Designing a minibinder against FlbT

The starting design is a 77-residue minibinder that lays two of its strands along strands of the target, the flagellar biosynthesis repressor FlbT from an unclassified Tardiphaga. Every structure and effect described here is computed, and none is confirmed by experiment.

Target: MPLKMTLEPQEWFMVGDTKVVNIWNEKAKLRIDGAAPILRQAHTMSEQDTDTPAKRVYLAVQLLYLGMTSNPEKYFILVESLLKENPAAGDTVRKANEQVAAGSYYGALREYRKIIEPRTALDIGG

Starting design: EKIYRFLIIIELDGERTYILIEVDSDDGEETGHVLTEEEAERVKKSPKGKNPNVRIRADAIKGLAAEVKKARRKRAR

Modelled complex:
């Protein structure tokens, strides 16, 4: 089933390590096929915004999801830092680690959004 | 008869490529045209495009971006 997306002018999404930007003056309704991982602008973490341990973990999962790295060692190091600073994240980390182990990185991203931006995590509409 | 147009930038490792996507409303067939920056600026001055239903093949976009980047590096050598 193709992914359906409305892309406003100047809005972008990632296809793996490649950014696609709508530079037309009108929104576009896209049907996106293929196995490559997709991540919308609104759900993309930039390195300059990683001012908490949870955001740094999110970025590490994002890089794995987008295929920009295949090595999860940095993720696990950052998870240890998160748990040290925020022990209450234990259940989130447990669920996310199960998904990382299964290669289901998008699900792990959703888990960490719950503790980064709880209100935003409830706004999943596309 | 109706052709919908959609202009995008594909960016990989800082290399930007302009692509004009045209969609035939009758059969939904999509074609992509790699443009220079100057050509893209001329297209942007055209009347606003229609609201297209555009099929994007994610793997093709990644492949095109990588091929363009590779070709530019080899030409620079």

In binder strand 1, L7, I9 and E11 form backbone hydrogen bonds with target K19, V21, I23 and W24. In strand 4, V54 and I56 do likewise with target K29, R31 and D33. Binder F6 lies against target N22, W24, A28 and L30. Binder V43, in helix 1, meets target W24, and K62, in helix 2, rests on target V15 and G16. Each step mutates the baseline, meaning the best design so far.

1. For I to V at position 8 with E to D at position 11, the computed result is weaker binding. Binder I8 touches target V20 and V21, and E11 pairs with the backbone of target K19. With both side chains shortened, the binder has no reliable placement, and neither mutation can be singled out. The baseline stays.

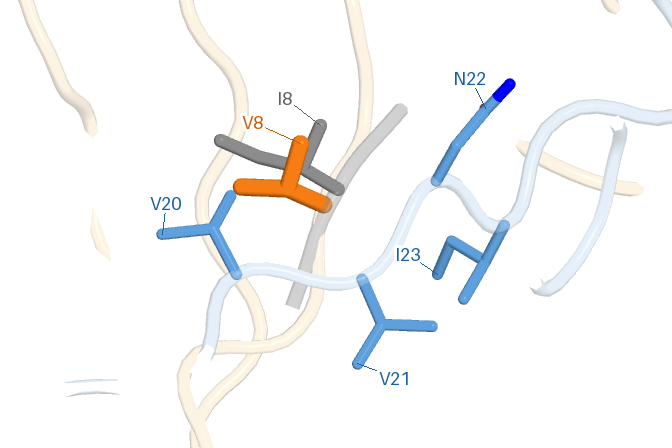
I to V at position 8 near target V20, V21, N22 and I23, with the old side chain gray, the new one orange and target residues blue. Each close-up shows one of several predicted models, with close polar atoms joined by dashes; the text follows the consensus of the predictions, so the two can differ.

2. The binder bearing V to D at position 43 and N to T at position 53 is predicted to engage the target far less tightly than the baseline. No dependable complex emerges. Binder N53 only grazes target K29, whereas V43 lies against target W24, so a charge beside that ring is the likelier cause. Both mutations are dropped.

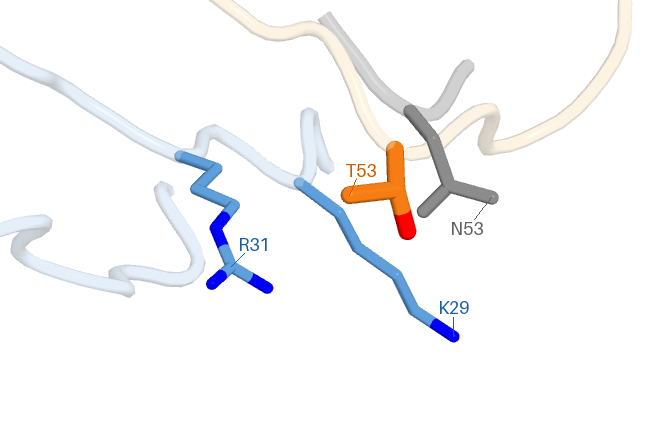
N to T at position 53, with target K29 and R31.

3. Note that N to H at position 51 leaves predicted affinity about as it is. The asparagine in this loop skims target residues E26 to K29, and the histidine skims only E26. Neither makes substantial contact, and the baseline keeps N51.

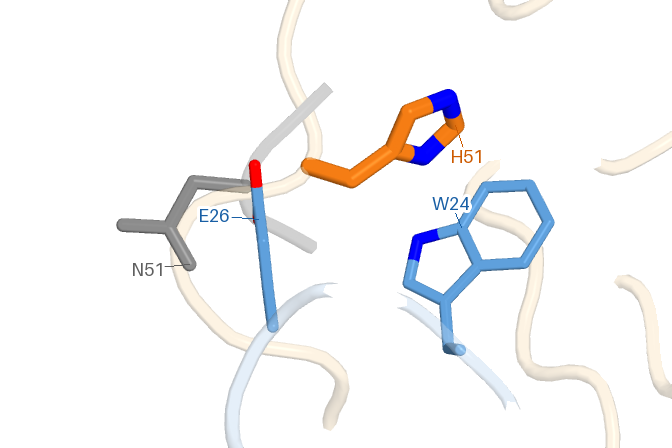
N to H at position 51 near target W24 and E26, with the old binder laid onto the new pose.

4. With I to V at position 8 and K to L at position 62, the binder is expected to bind more tightly. Binder V8 still touches target V20 and V21, while L62 keeps target V15 and exchanges G16 for A36. Binder I10, E11 and I61 gain packing against target T18, K19 and F13, respectively, although the hydrogen bond from L7 to target W24 and the contact of I56 with target L30 disappear. Leucine plausibly suits this nonpolar patch better than lysine, but it is not tested alone. Both mutations enter the baseline.

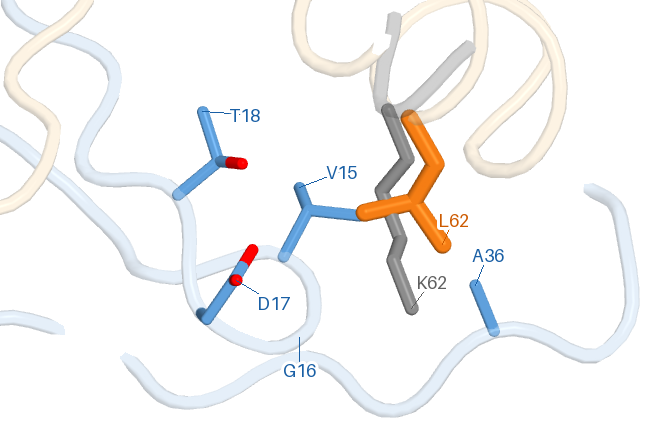
K to L at position 62, with target V15, G16 and A36.

5. What is modeled here is K to L at position 50 with I to V at position 56, and it appears to impair binding. Binder L50 settles against target W24, which the lysine only brushes, and V56 keeps the backbone bonds to target R31 and D33. However, binder I61 leaves target F13, a loss that may outweigh the new contact. Neither mutation is kept.

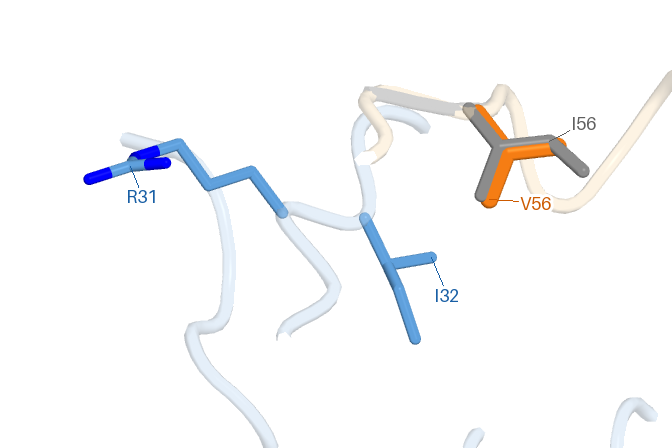
I to V at position 56, with target R31 and I32.

6. I'd call F to L at position 6 a predicted winner for binding. Of the phenylalanine's partners, target N22, W24, A28 and L30, leucine retains only L30. Binder I10 and V54 also lose their packing against target T18 and L30, and K69 loses a salt bridge to target D17. These losses do not explain the gain, though a smaller side chain that is still hydrophobic may fit more comfortably. L6 joins the baseline.

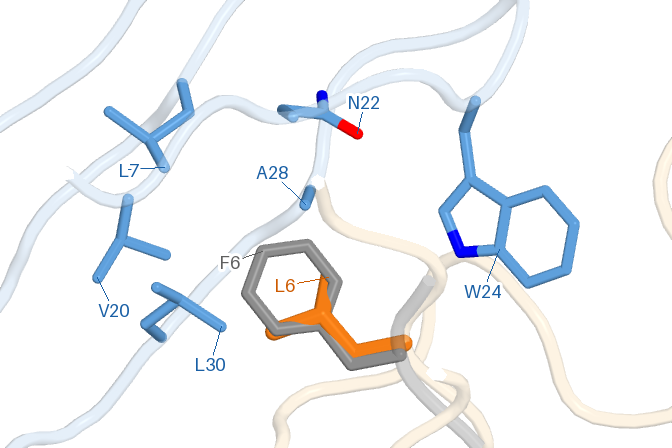
F to L at position 6, with target N22, W24, A28 and L30.

7. For N to E at position 51, the computed result is weaker binding. Neither side chain holds a lasting contact with the target, so the contacts offer no explanation. The baseline is unchanged.

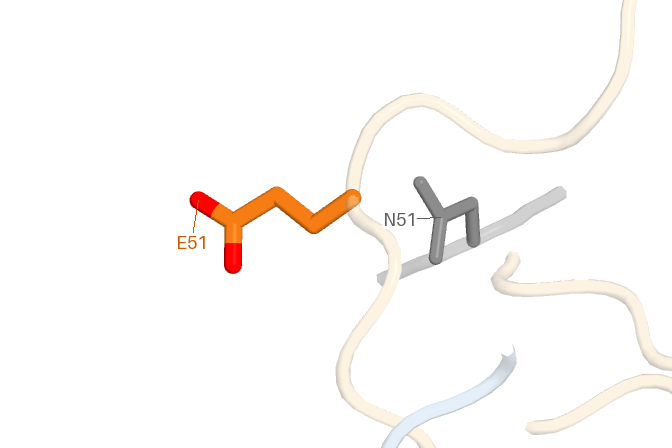
N to E at position 51, with the old binder laid onto the new pose and no target residue near enough to draw.

8. The binder bearing I to V at position 9 and K to E at position 44 is predicted to engage the target less tightly. Binder V9 preserves the contacts with target V21 and I23, while residue 44 moves from target N25 to W24. Binder E11 gains a salt bridge to target K19, but L12 leaves target D17. Either reduced bulk or reversed charge could be responsible, and both mutations are discarded.

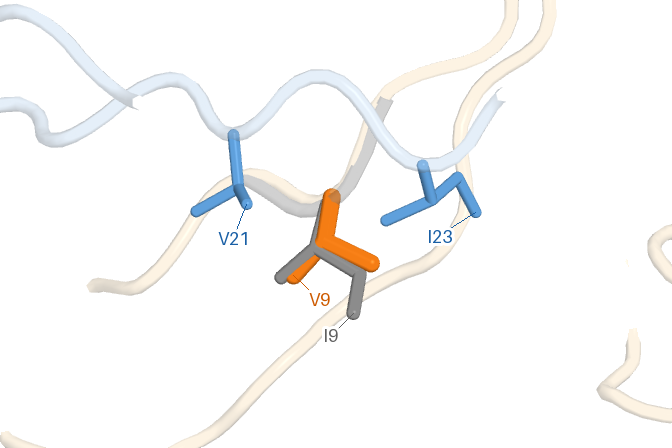
I to V at position 9, with target V21 and I23.

9. Note that P to Y at position 47 leaves modeled affinity essentially unaltered. Tyrosine lies against target W24 as proline does, but binder K50 loses its contact with that ring and its salt bridge to target E26. The larger side chain may simply offset what it displaces. P47 stays.

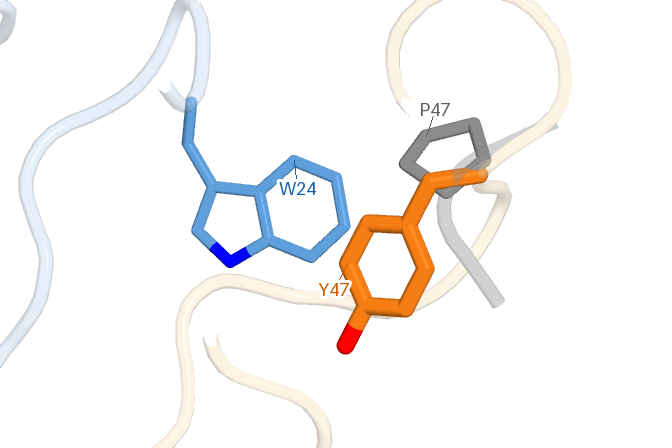
P to Y at position 47, with target W24.

10. With E to W at position 11 and P to L at position 47, the binder is expected to bind far more loosely. In the baseline, E11 pairs with and leans against target K19, and P47 touches target W24. The mutant cannot be placed with confidence. A bulky ring may disturb the strand pairing, or losing proline may loosen the loop. The baseline stands.

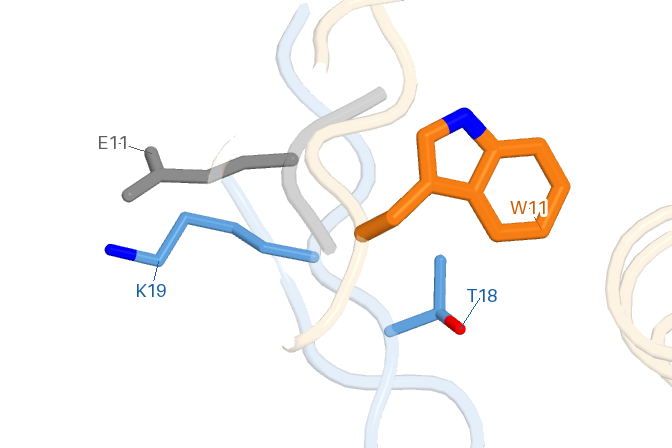
E to W at position 11, with target T18 and K19.

11. What is modeled here is L to Q at position 6 with K to L at position 50, and it appears to impair binding severely. No trustworthy arrangement is found. Glutamine brings a polar amide to the position facing target L30, and leucine cannot form a salt bridge with target E26. Since L50 still allows a defined complex in step 5, suspicion leans toward Q6, although the baselines differ. Both are rejected.

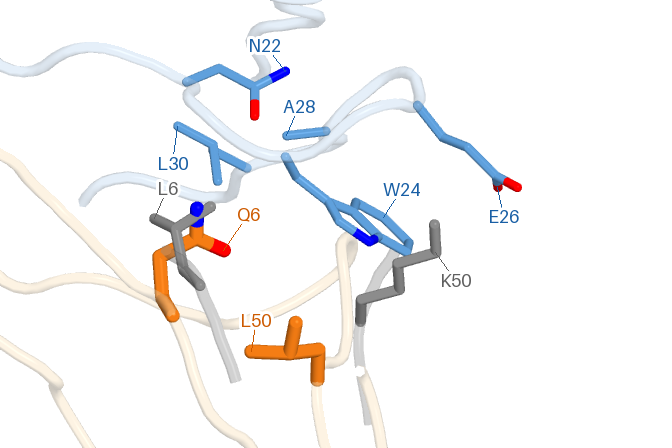
L to Q at position 6 and K to L at position 50, with target W24, E26 and L30.

12. I'd call E to D at position 11 with L to A at position 12 a predicted loser for binding. Binder A12 still reaches target D17, but D11 loses the backbone bond to target K19 and only grazes D17 and T18. Binder L6 replaces L7 as the partner of target I23, and R5 loses its hydrogen bond to target W24. This suggests that strand 1 slips out of register, so that its residues face different partners. The baseline keeps E11 and L12.

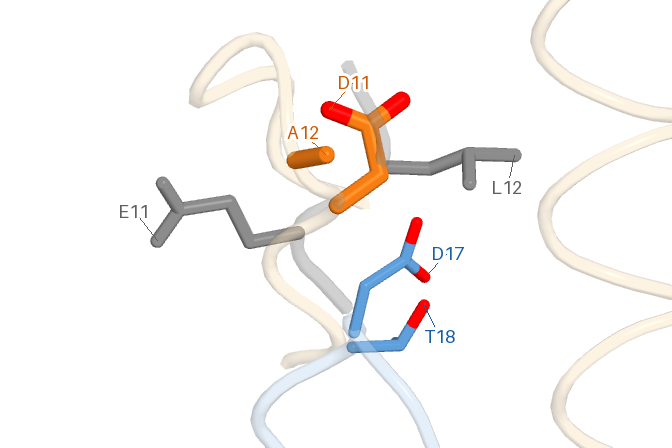
E to D at position 11 and L to A at position 12 near target D17 and T18, with the old binder laid onto the new pose.

13. For I to V at position 9 with V to Y at position 54, the computed result is much weaker binding. Both positions keep their backbone bonds, and Y54 reaches target L30, but V9 stops packing against target V21. Binder P47 and K50 come off target W24, and L12 leaves target D17, which regains its salt bridge with binder K69. The tyrosine may wedge the surfaces apart, though V9 could share the blame. Neither is carried forward.

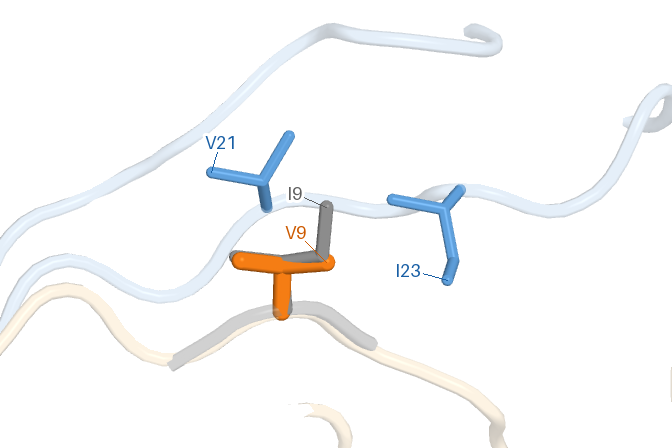
I to V at position 9, with target V21 and I23.

14. The binder bearing D to E at position 59 is predicted to engage the target about as tightly as the baseline. Aspartate hardly reaches target A36, whereas the longer glutamate rests on target G34 and hydrogen-bonds to the backbone of A35 and A36. Binder P47 meanwhile loses target W24, perhaps cancelling the benefit. The baseline keeps D59.

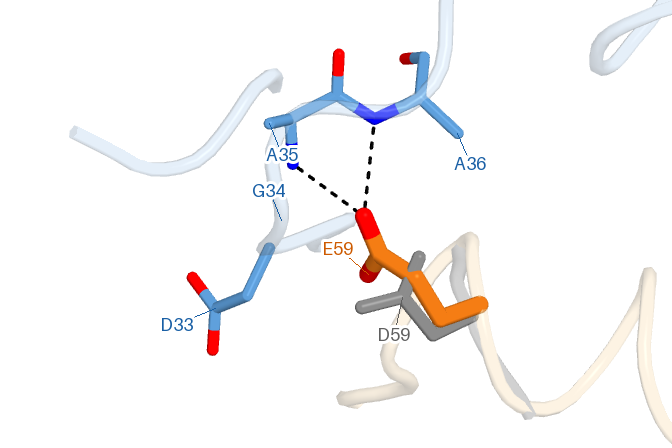
D to E at position 59, with target D33, G34, A35 and A36.

15. Note that Y to Q at position 18 weakens predicted affinity. This strand 2 position touches target I23 either way, and binder K44 now does too. An aromatic ring probably covers that hydrophobic side chain better than a polar amide can. Y18 stays.

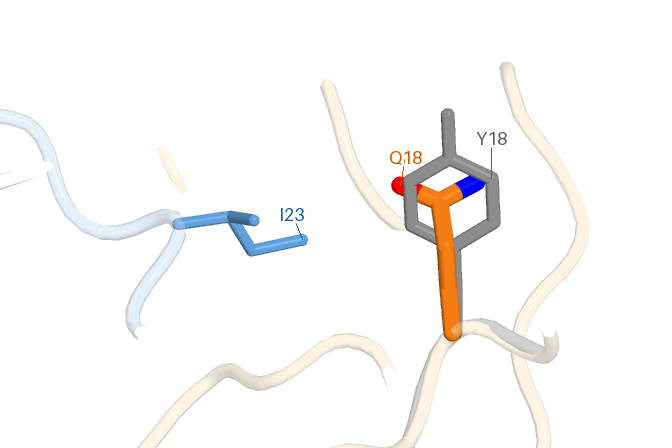
Y to Q at position 18, with target I23.

16. With N to E at position 51 and D to E at position 59, the binder is expected to bind more tightly. Binder E59 again contacts target G34, A35 and A36, this time without P47 losing target W24, while E51 has no stable target partner. On this same baseline, E51 alone is unfavorable and E59 alone is neutral, so the gain belongs to the pair. The contacts do not reveal how E51 contributes. Both mutations are kept.

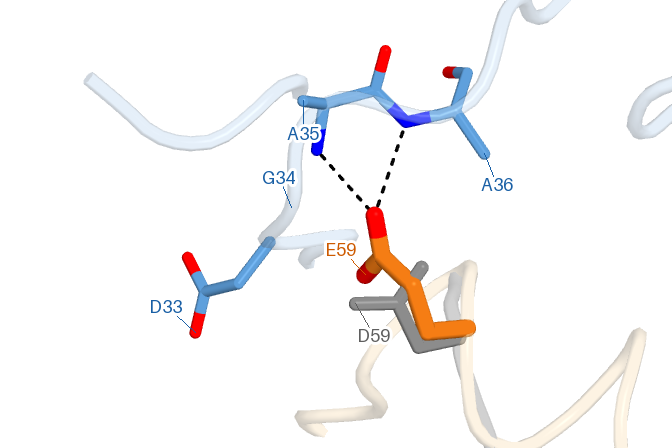
D to E at position 59, with target D33, G34, A35 and A36.

The best design is that of step 16, which has a confidently modeled interface and is predicted to bind far better than the start. It carries F to L at position 6, I to V at position 8, N to E at position 51, D to E at position 59 and K to L at position 62.

Final design: EKIYRLLVIIELDGERTYILIEVDSDDGEETGHVLTEEEAERVKKSPKGKEPNVRIRAEAILGLAAEVKKARRKRAR

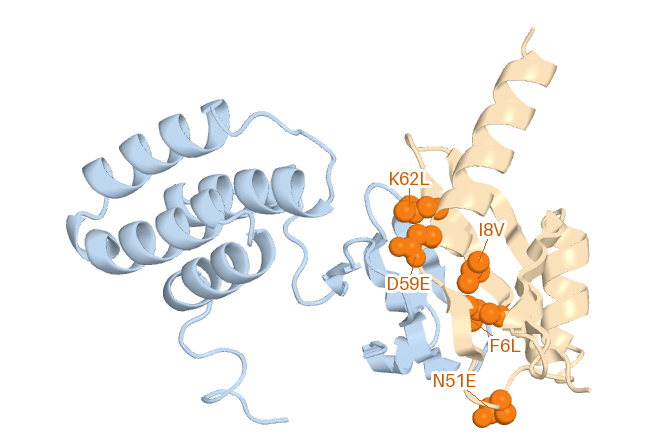
The final complex, with the target pale blue, the binder pale orange and side chains that differ from the start as orange spheres.

The predictions favor a binder that keeps both strand pairings: L7, I9 and E11 with target I23, V21 and K19, and V54 and I56 with target K29, R31 and D33. Around these they favor nonpolar packing, with leucine at position 6 against target L30, I9 and the aromatic Y18 against target I23, and V43 against target W24. Two pairs are favored jointly. One is V8 with L62, facing target V20, V21 and V15. The other is E51 with E59, where E59 is long enough to reach the backbone of target A35 and A36. Binder K50 and R55 supply positive charges for target E26 and D33.

The predictions disfavor phenylalanine relative to leucine at position 6, glutamine at 18, and E51 without E59. Less certainly, because the evidence comes from paired mutations, they argue against polar side chains at positions 6 and 43, a shorter one at 9, a bulky ring at 54, and replacing E11 or K50.